# A minibinder for DNA polymerase III subunit epsilon

Target, the epsilon subunit from Heliobacteriaceae: MDFVAIDFETANSYRNSACAVGITIVKNGQIEASHAWLIRPPKLYFQFTFIHGITIDDVRHQPTFGDLWPTLLPYLQGQILAAHNVSFDKSVLAATLAYYQLPPLAASWLCTVELSRKAWPDLHNHKLNTVAEYLGVNLNHHEARSDSIAAAQIVLHAGRQSKSITIQDIIAKHDLTRYLMNYPEIS

Starting binder, 63 residues: DLKDKLIDIYDRFKEAFADPGSKDGDKELEKVMEEMKELAKKNPDSEEAKDLLQFIKDWRDKL

Predicted starting complex, target first:
């Protein structure tokens, strides 16, 4: 079971305003590595510091997403990408790539909100912190690396609970095939 | 406090936004929007409440 979990934090309401990204790399059903980067967004205008703690001063001298992309792309290319709300992270990635005139990433996405709703339907809600607490996963919520680890753990726990070996097994056993058809084909 | 309520609304919005067009997701999205509007109305001087309300409106309108 191989995939990469990804989490973005955004500075403001513009979709291209990524100010942090975290990734967690899973190989053979185990977390191999986790990374996080601060990002200088297109505009130094911050509306959500109260959520994630990131300020203008934290990112003023950081690379832009365009600068970071050659470092990120090798981790993501050819991988299944997991995110806790794919609609959010997919749109952020697409918008920031477009802003820097970079080609879109062809990737297959797995939404851990949808997966957790199927795997644990009796939970009060399926916010990342609710699911992480249920699974006993430590979480520093709204910190990009920690959030990406939690998203990876959701996939791994759902996989173990359903005795799945592959992401396709997870999709089939959790009735997620409809949502996969809305994502780019897995290469 | 207000900060904690705003963070909860942000998290609930992101969960509801994950499955747009579903009966349950649309219902939760409507509830979240109503709660956010009331919270902003009760806290007219809060920049954070204004920013979050605008974010939710902007992202919902793109659905």
């Amino acid at each position: 079971m191989d995939f990469v979990a990804i989490d973005f934090e955004t500075a403001n309401s513009y979709r291209n305003s990524a100010c942090a990204v975290g990734i967690t790399i899973v190989k053979n059903g185990q977390i191999e590595a986790s990374h996080a980067w601060l990002i200088r967004p297109p505009k130094l205008y911050f509306q959500f510091t109260f959520i994630h703690g990131i300020t203008i001063d934290d990112v003023r001298h950081q690379p832009t997403f365009g600068d970071l992309w050659p470092t990120l792309l090798p981790y993501l290319q050819g991988q299944i990408l997991a995110a806790h709300n794919v609609s959010f992270d997919k749109s952020v990635l697409a918008a920031t790539l477009a802003y820097y005139q970079l080609p879109p990433l062809a990737a297959s996405w797995l939404c851990t909100v949808e997966l957790s709703r199927k795997a644990w339907p009796d939970l009060h809600n399926h916010k990342l912190n609710t699911v992480a607490e249920y699974l006993g996963v430590n979480l520093n919520h709204h910190e990009a690396r920690s959030d990406s680890i939690a998203a990876a753990q959701i996939v791994l726990h759902a996989g173990r609970q359903s005795k799945s070996i592959t992401i396709q097994d997870i999709i089939a056993k959790h009735d997620l095939t409809r949502y996969l058809m809305n994502y780019p084909e897995i290469s | 406090d207000l900060k904690d309520k705003l963070i909860d609304i942000y998290d609930r919005f992101k969960e509801a936004f994950a499955d747009p067009g579903s009966k349950d997701g649309d219902k939760e999205l409507e509830k979240v929007m109503e709660e956010m509007k009331e919270l902003a109305k009760k806290n007219p001087d809060s920049e954070e409440a204004k920013d979050l309300l605008q974010f939710i409106k902007d992202w919902r309108d793109k659905l």

Binder helix 1 runs from the target's Phe50 and Ile51, past its His142 and Lys127, to its Asn85, Val113 and Arg117. Helix 3 meets target Ser13, Arg15, Gln47, Phe48 and Phe88. All structures and binding outcomes here are computer predictions, not measurements. Every swap is in the binder.

## The hydrophobic patch and the far end of helix 1

For Ile7→Val + Phe55→Tyr, predicted binding strength holds steady, and the starting design stays. On helix 1, Val7 trades target Phe50 for Ile51. On helix 3, Tyr55 keeps target Ser13 and Phe48 but leaves Phe88. Both conservative swaps seem tolerated.

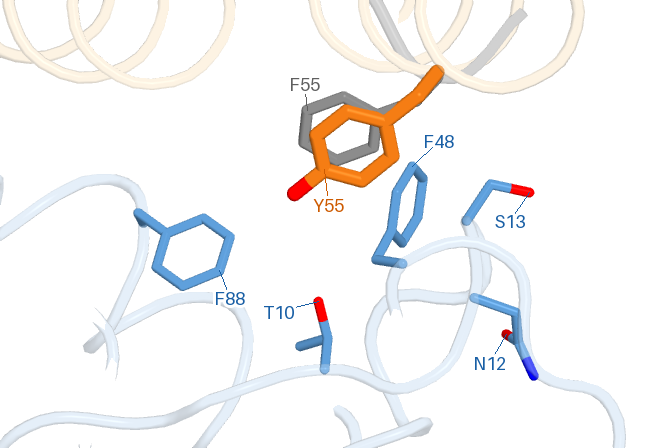
Phe55→Tyr near target Ser13, Phe48 and Phe88, with the old side chain gray, the new one orange and target residues blue. Here and below, any dashes link polar atoms that lie close in one sampled model; some don't hold up in repeat predictions, and the text doesn't count them.

Ala18→Asn is predicted to bind the target better, and is carried forward. Ala18, late in helix 1, rests against target Asn85 and Val113. Asn18 instead forms a backbone hydrogen bond with target Ser87 and a hydrogen bond with Glu114. A small amide probably suits this polar rim better than a methyl group.

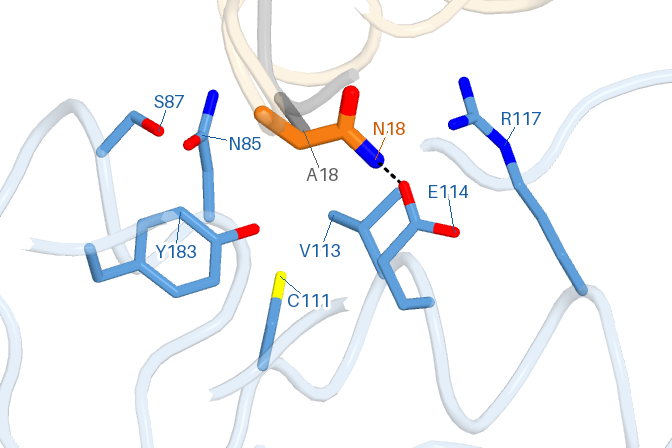
Ala18→Asn among target Asn85, Ser87, Val113 and Glu114.

## Along both helices

The modelled complex with Asp8→Pro + Glu15→Gly + Leu52→Lys is far weaker than with the best design so far. On helix 1, Asp8 and Glu15 had salt bridges to target Lys127 and Arg117, respectively; on helix 3, Leu52 grazed target Phe48. The mutant cannot be placed reliably, so its contacts are unknown. Removing both bridges while adding helix-destabilizing proline and glycine is a plausible cause.

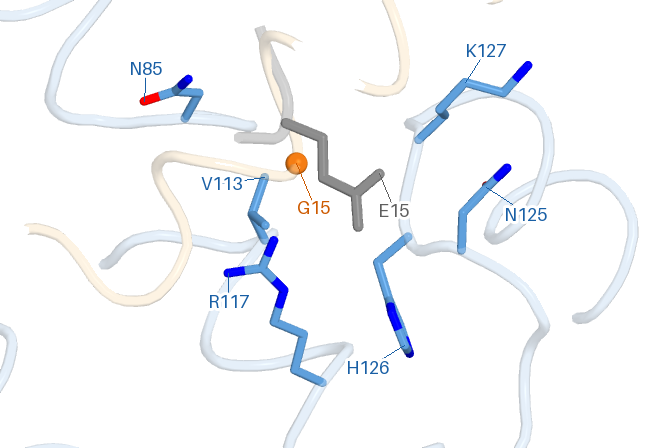
Glu15→Gly, overlaid on the earlier design's pose, near target Arg117, Asn125 and His126.

The binder bearing Asp8→Glu + Arg12→Ala + Asp51→Pro is expected to engage the target far less tightly. Asp8 and Arg12 both met target Lys127, and Asp51 hydrogen-bonded to target Gln47. No dependable binding mode emerges. Proline may distort helix 3, though its effect is not isolated.

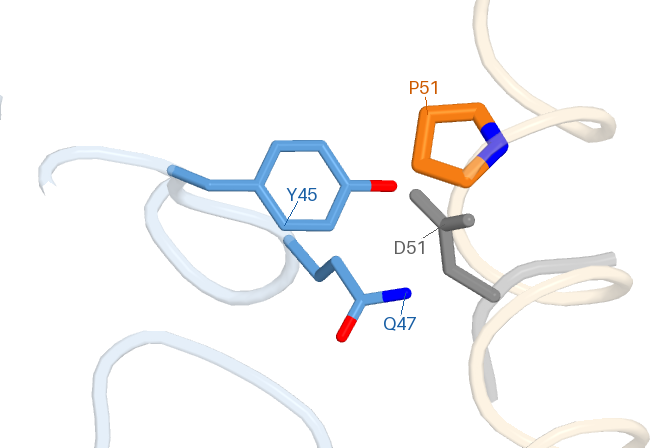
Asp51→Pro beside target Tyr45 and Gln47.

For Leu6→Pro + Glu48→Asp + Phe55→Trp, predicted binding drops sharply. Leu6 and Glu48 flanked target Phe50, while Phe55 lay against target Ser13 and Phe48. Again the mutant's position is uncertain. Proline could disrupt helix 1, or tryptophan could crowd the interface. None of these triple mutants is kept.

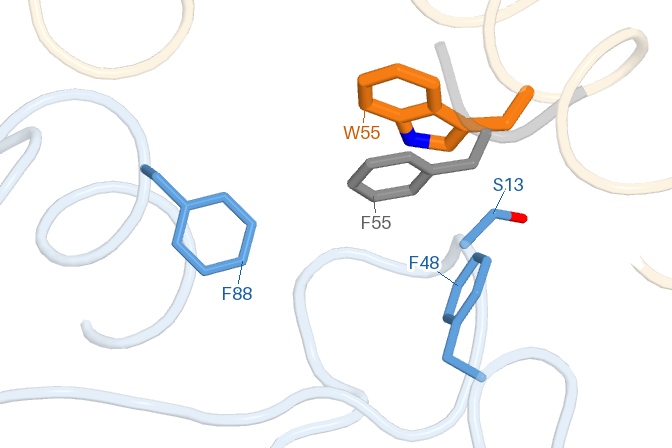
Phe55→Trp, overlaid on the earlier design's pose, near target Ser13, Phe48 and Phe88.

## The polar rim

Glu15→Gln + Phe17→Tyr + Asp58→Lys binds better in the prediction and becomes the best design so far. Gln15 gives up the salt bridge to target Arg117 but has backbone hydrogen bonds with target Asn85, Arg117, His126 and Lys127. Tyr17 stays against target Ser87 and Phe88 and adds a hydrogen bond to Arg15, something its hydroxyl makes possible. On helix 3, Lys58 settles against target Ser13, which Asp58 only brushed. Any of the three may contribute.

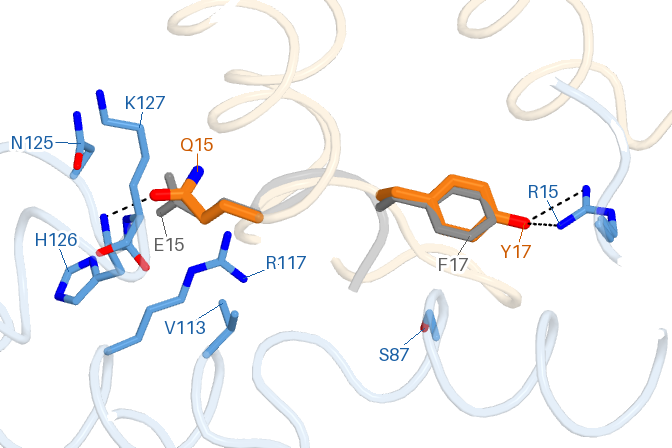
Glu15→Gln and Phe17→Tyr with target Arg15, Ser87, Arg117, His126 and Lys127.

The complex with Gln15→Glu + Asn18→Ala + Lys58→Asp is predicted to be less tight, and the mutant is dropped. Glu15 regains its bridge to target Arg117, Ala18 returns to target Asn85 and Val113, and Asp58 withdraws from target Ser13. Asn18 had only marginal contacts in the preceding model, so contacts explain little here. Still, Tyr17 and the restored bridge evidently cannot sustain the gain.

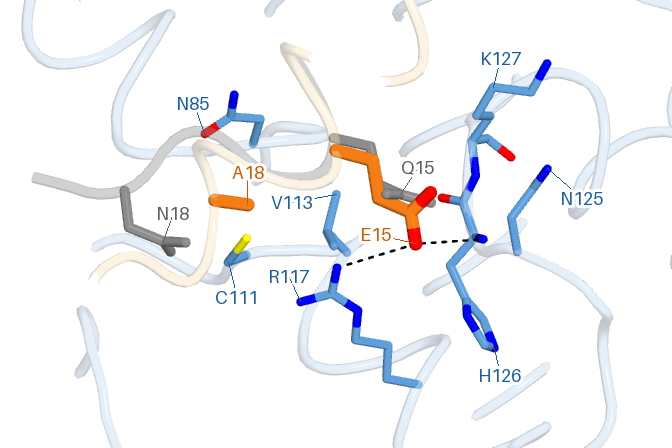
Gln15→Glu and Asn18→Ala near target Asn85, Val113, Arg117 and His126.

## Around target Phe50 and Gln47

The binder bearing Leu52→Val + Gln54→Glu is modelled to engage the target more tightly, and both helix 3 swaps are kept. Val52 leans on target Phe50, whereas Leu52 only skimmed Phe48. Glu54 keeps the hydrogen bond to target Gln47 and adds one to Ser13. Snugger nonpolar contact and a carboxylate accepting bonds from both sides may each help.

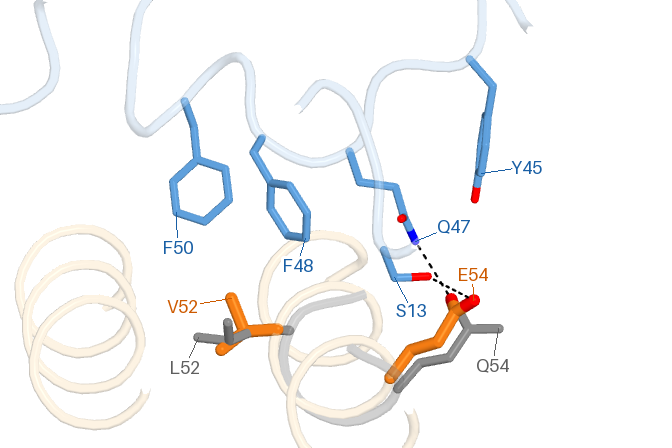
Gln54→Glu and Leu52→Val with target Ser13, Gln47, Phe48 and Phe50.

For Ile7→Val + Ala16→Asp + Gly25→Ser, computed binding is about unchanged, and the mutant is not adopted. Val7 keeps target Phe50 but loses Ile51. Asp16, on helix 1, gains a salt bridge to target Arg117, which helix 2's Ser25 scarcely reaches, like the glycine before it. Either the changes matter little or they cancel.

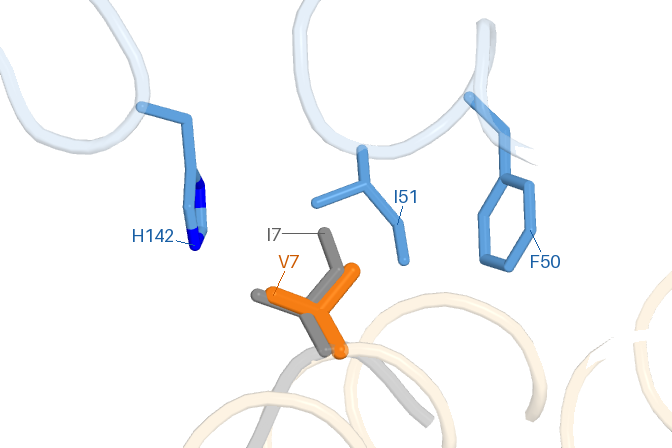
Ile7→Val beside target Phe50, Ile51 and His142.

Ile7→Met + Glu54→Val is predicted to bind much worse and is discarded. Ile7 sat against target Phe50 and Ile51, but flexible Met7 only grazes Ile51 and His142. Val54 cannot make the side-chain hydrogen bonds to target Ser13 and Gln47. Both helices lose a foothold, which may explain the size of the drop.

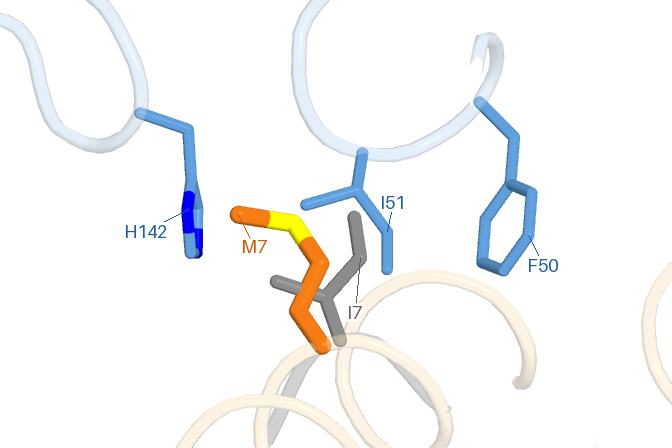
Ile7→Met beside target Phe50, Ile51 and His142.

## The target's histidines and Lys127

The modelled complex with Asp11→Ser + Glu54→Gln is less tight than with the best design so far. Asp11, midway along helix 1, hydrogen-bonded to target His141 and His142 and touched Lys127; the shorter Ser11 reaches only His142. Gln54 keeps target Gln47 but loses Ser13. Either lost carboxylate could matter.

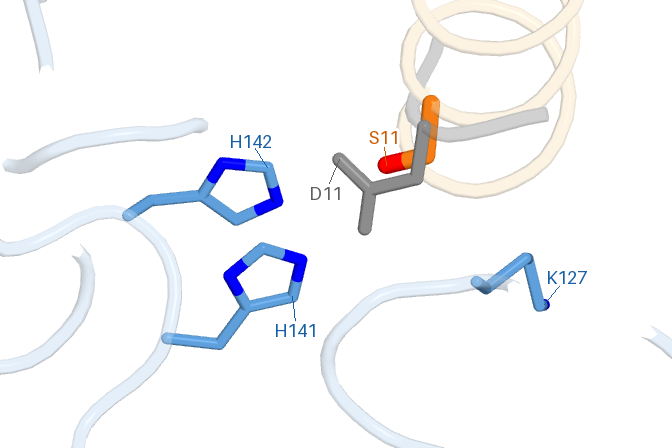
Asp11→Ser near target Lys127, His141 and His142.

The binder bearing Asp8→Gln + Asp11→Ser is expected to engage the target less tightly. Gln8 replaces the salt bridge to target Lys127 with a hydrogen bond, and Ser11 again holds only target His142. Together, the two Ser11 mutants suggest that this basic patch prefers acidic partners, although neither isolates the swap. Neither is kept.

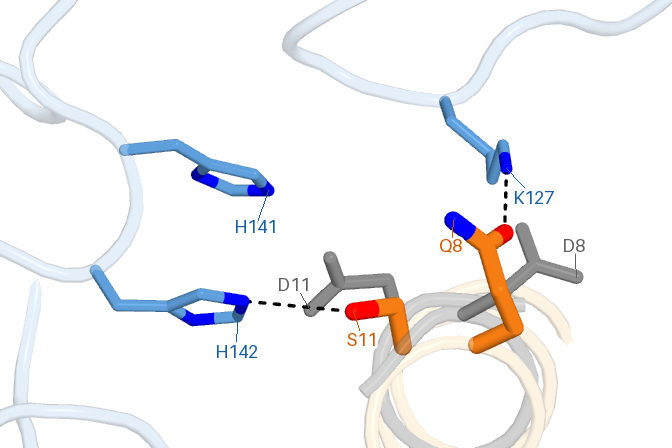
Asp11→Ser and Asp8→Gln near target Lys127, His141 and His142.

## The two ends of the interface

For Pro20→Ala + Glu48→Asp, predicted binding grows stronger, and both swaps are carried forward. Position 20, in the loop after helix 1, has no lasting target contact either way, and Asp48 touches target Phe50 as Glu48 did. These contacts do not explain the gain. A freer loop may reseat helix 1: binder Gln15 and Asn18 now lie against target Asn85, while Asp11 loses target His141.

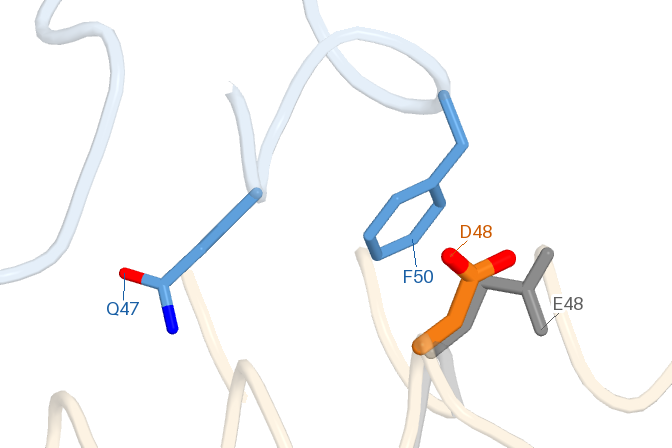
Glu48→Asp beside target Gln47 and Phe50.

Asn18→Ala + Asp48→Glu + Lys58→Asp binds worse in the prediction and is set aside. Ala18 gives up Asn18's hydrogen bonds to target Ser87 and the Val86 backbone. Glu48 still meets target Phe50. Asp58 hydrogen-bonds to target Ser13, where Lys58 rested, while binder Glu54 loses that bond. Losing Asn18 probably contributes, since introducing it alone helped.

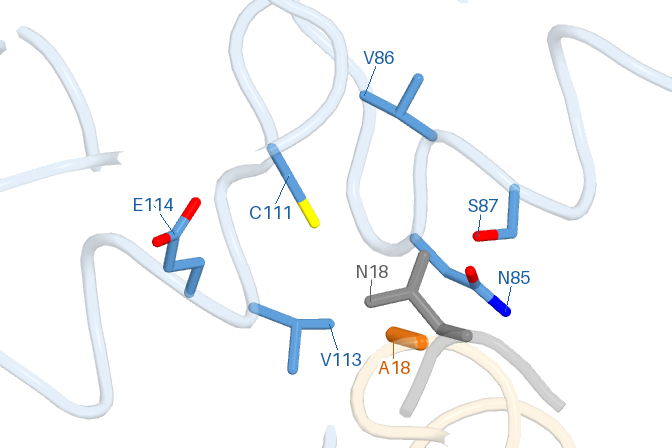
Asn18→Ala among target Asn85, Val86, Ser87 and Val113.

The complex with Gln15→Phe + Asp19→Tyr is predicted to be about as tight as with the best design so far, which is retained. Phe15 loses the hydrogen bond to the target's His126 backbone and lies against Val113 and Arg117. Tyr19, at the end of helix 1, covers those two and target Arg178, giving up a salt bridge to Arg117 but also a like-charge approach to Glu114. Aromatic contact seems to offset the lost polar bonds.

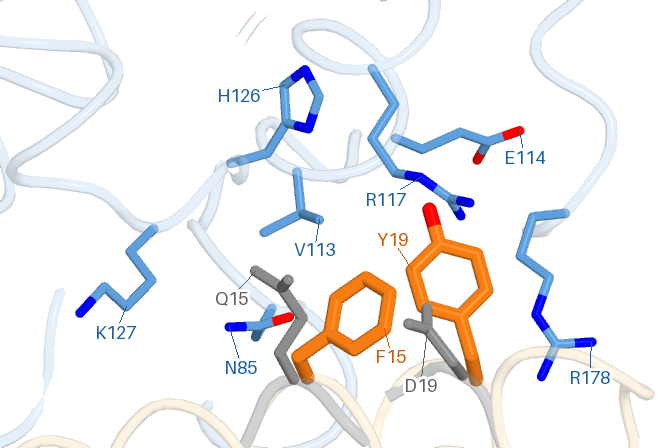
Gln15→Phe and Asp19→Tyr near target Val113, Glu114, Arg117 and Arg178.

## What this target wants

The best design overall is predicted to bind far better than the start, with a confidently modelled interface. It carries Glu15→Gln + Phe17→Tyr + Ala18→Asn + Pro20→Ala + Glu48→Asp + Leu52→Val + Gln54→Glu + Asp58→Lys.

Its sequence: DLKDKLIDIYDRFKQAYNDAGSKDGDKELEKVMEEMKELAKKNPDSEDAKDVLEFIKKWRDKL

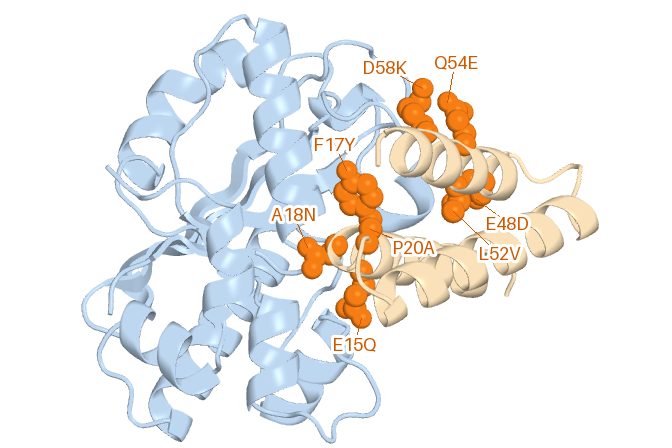
The final complex, with the target pale blue, the binder pale orange and side chains that differ from the start as orange spheres.

The predictions favor nonpolar contact around target Phe48, Phe50, Ile51 and Phe88, supplied by binder Leu6, Ile7, Tyr10, Val52, Phe55 and Trp59. Valine at 7 and tyrosine at 55 appear tolerated.

Among polar positions, the clearest preference is a small amide, binder Asn18, beside target Asn85 and Ser87. On evidence from combined swaps, the predictions also favor acids at binder 8 and 11 facing target Lys127 and His142, Glu54 spanning target Ser13 and Gln47, and Gln15, Tyr17 and Lys58 as a group. Binder positions 15 and 19 also accept a pair of aromatics, and a salt bridge to target Arg117 looks optional.

The predictions argue against proline within the contacting helices, methionine at 7 together with valine at 54, and stripping the acids from 8 and 11.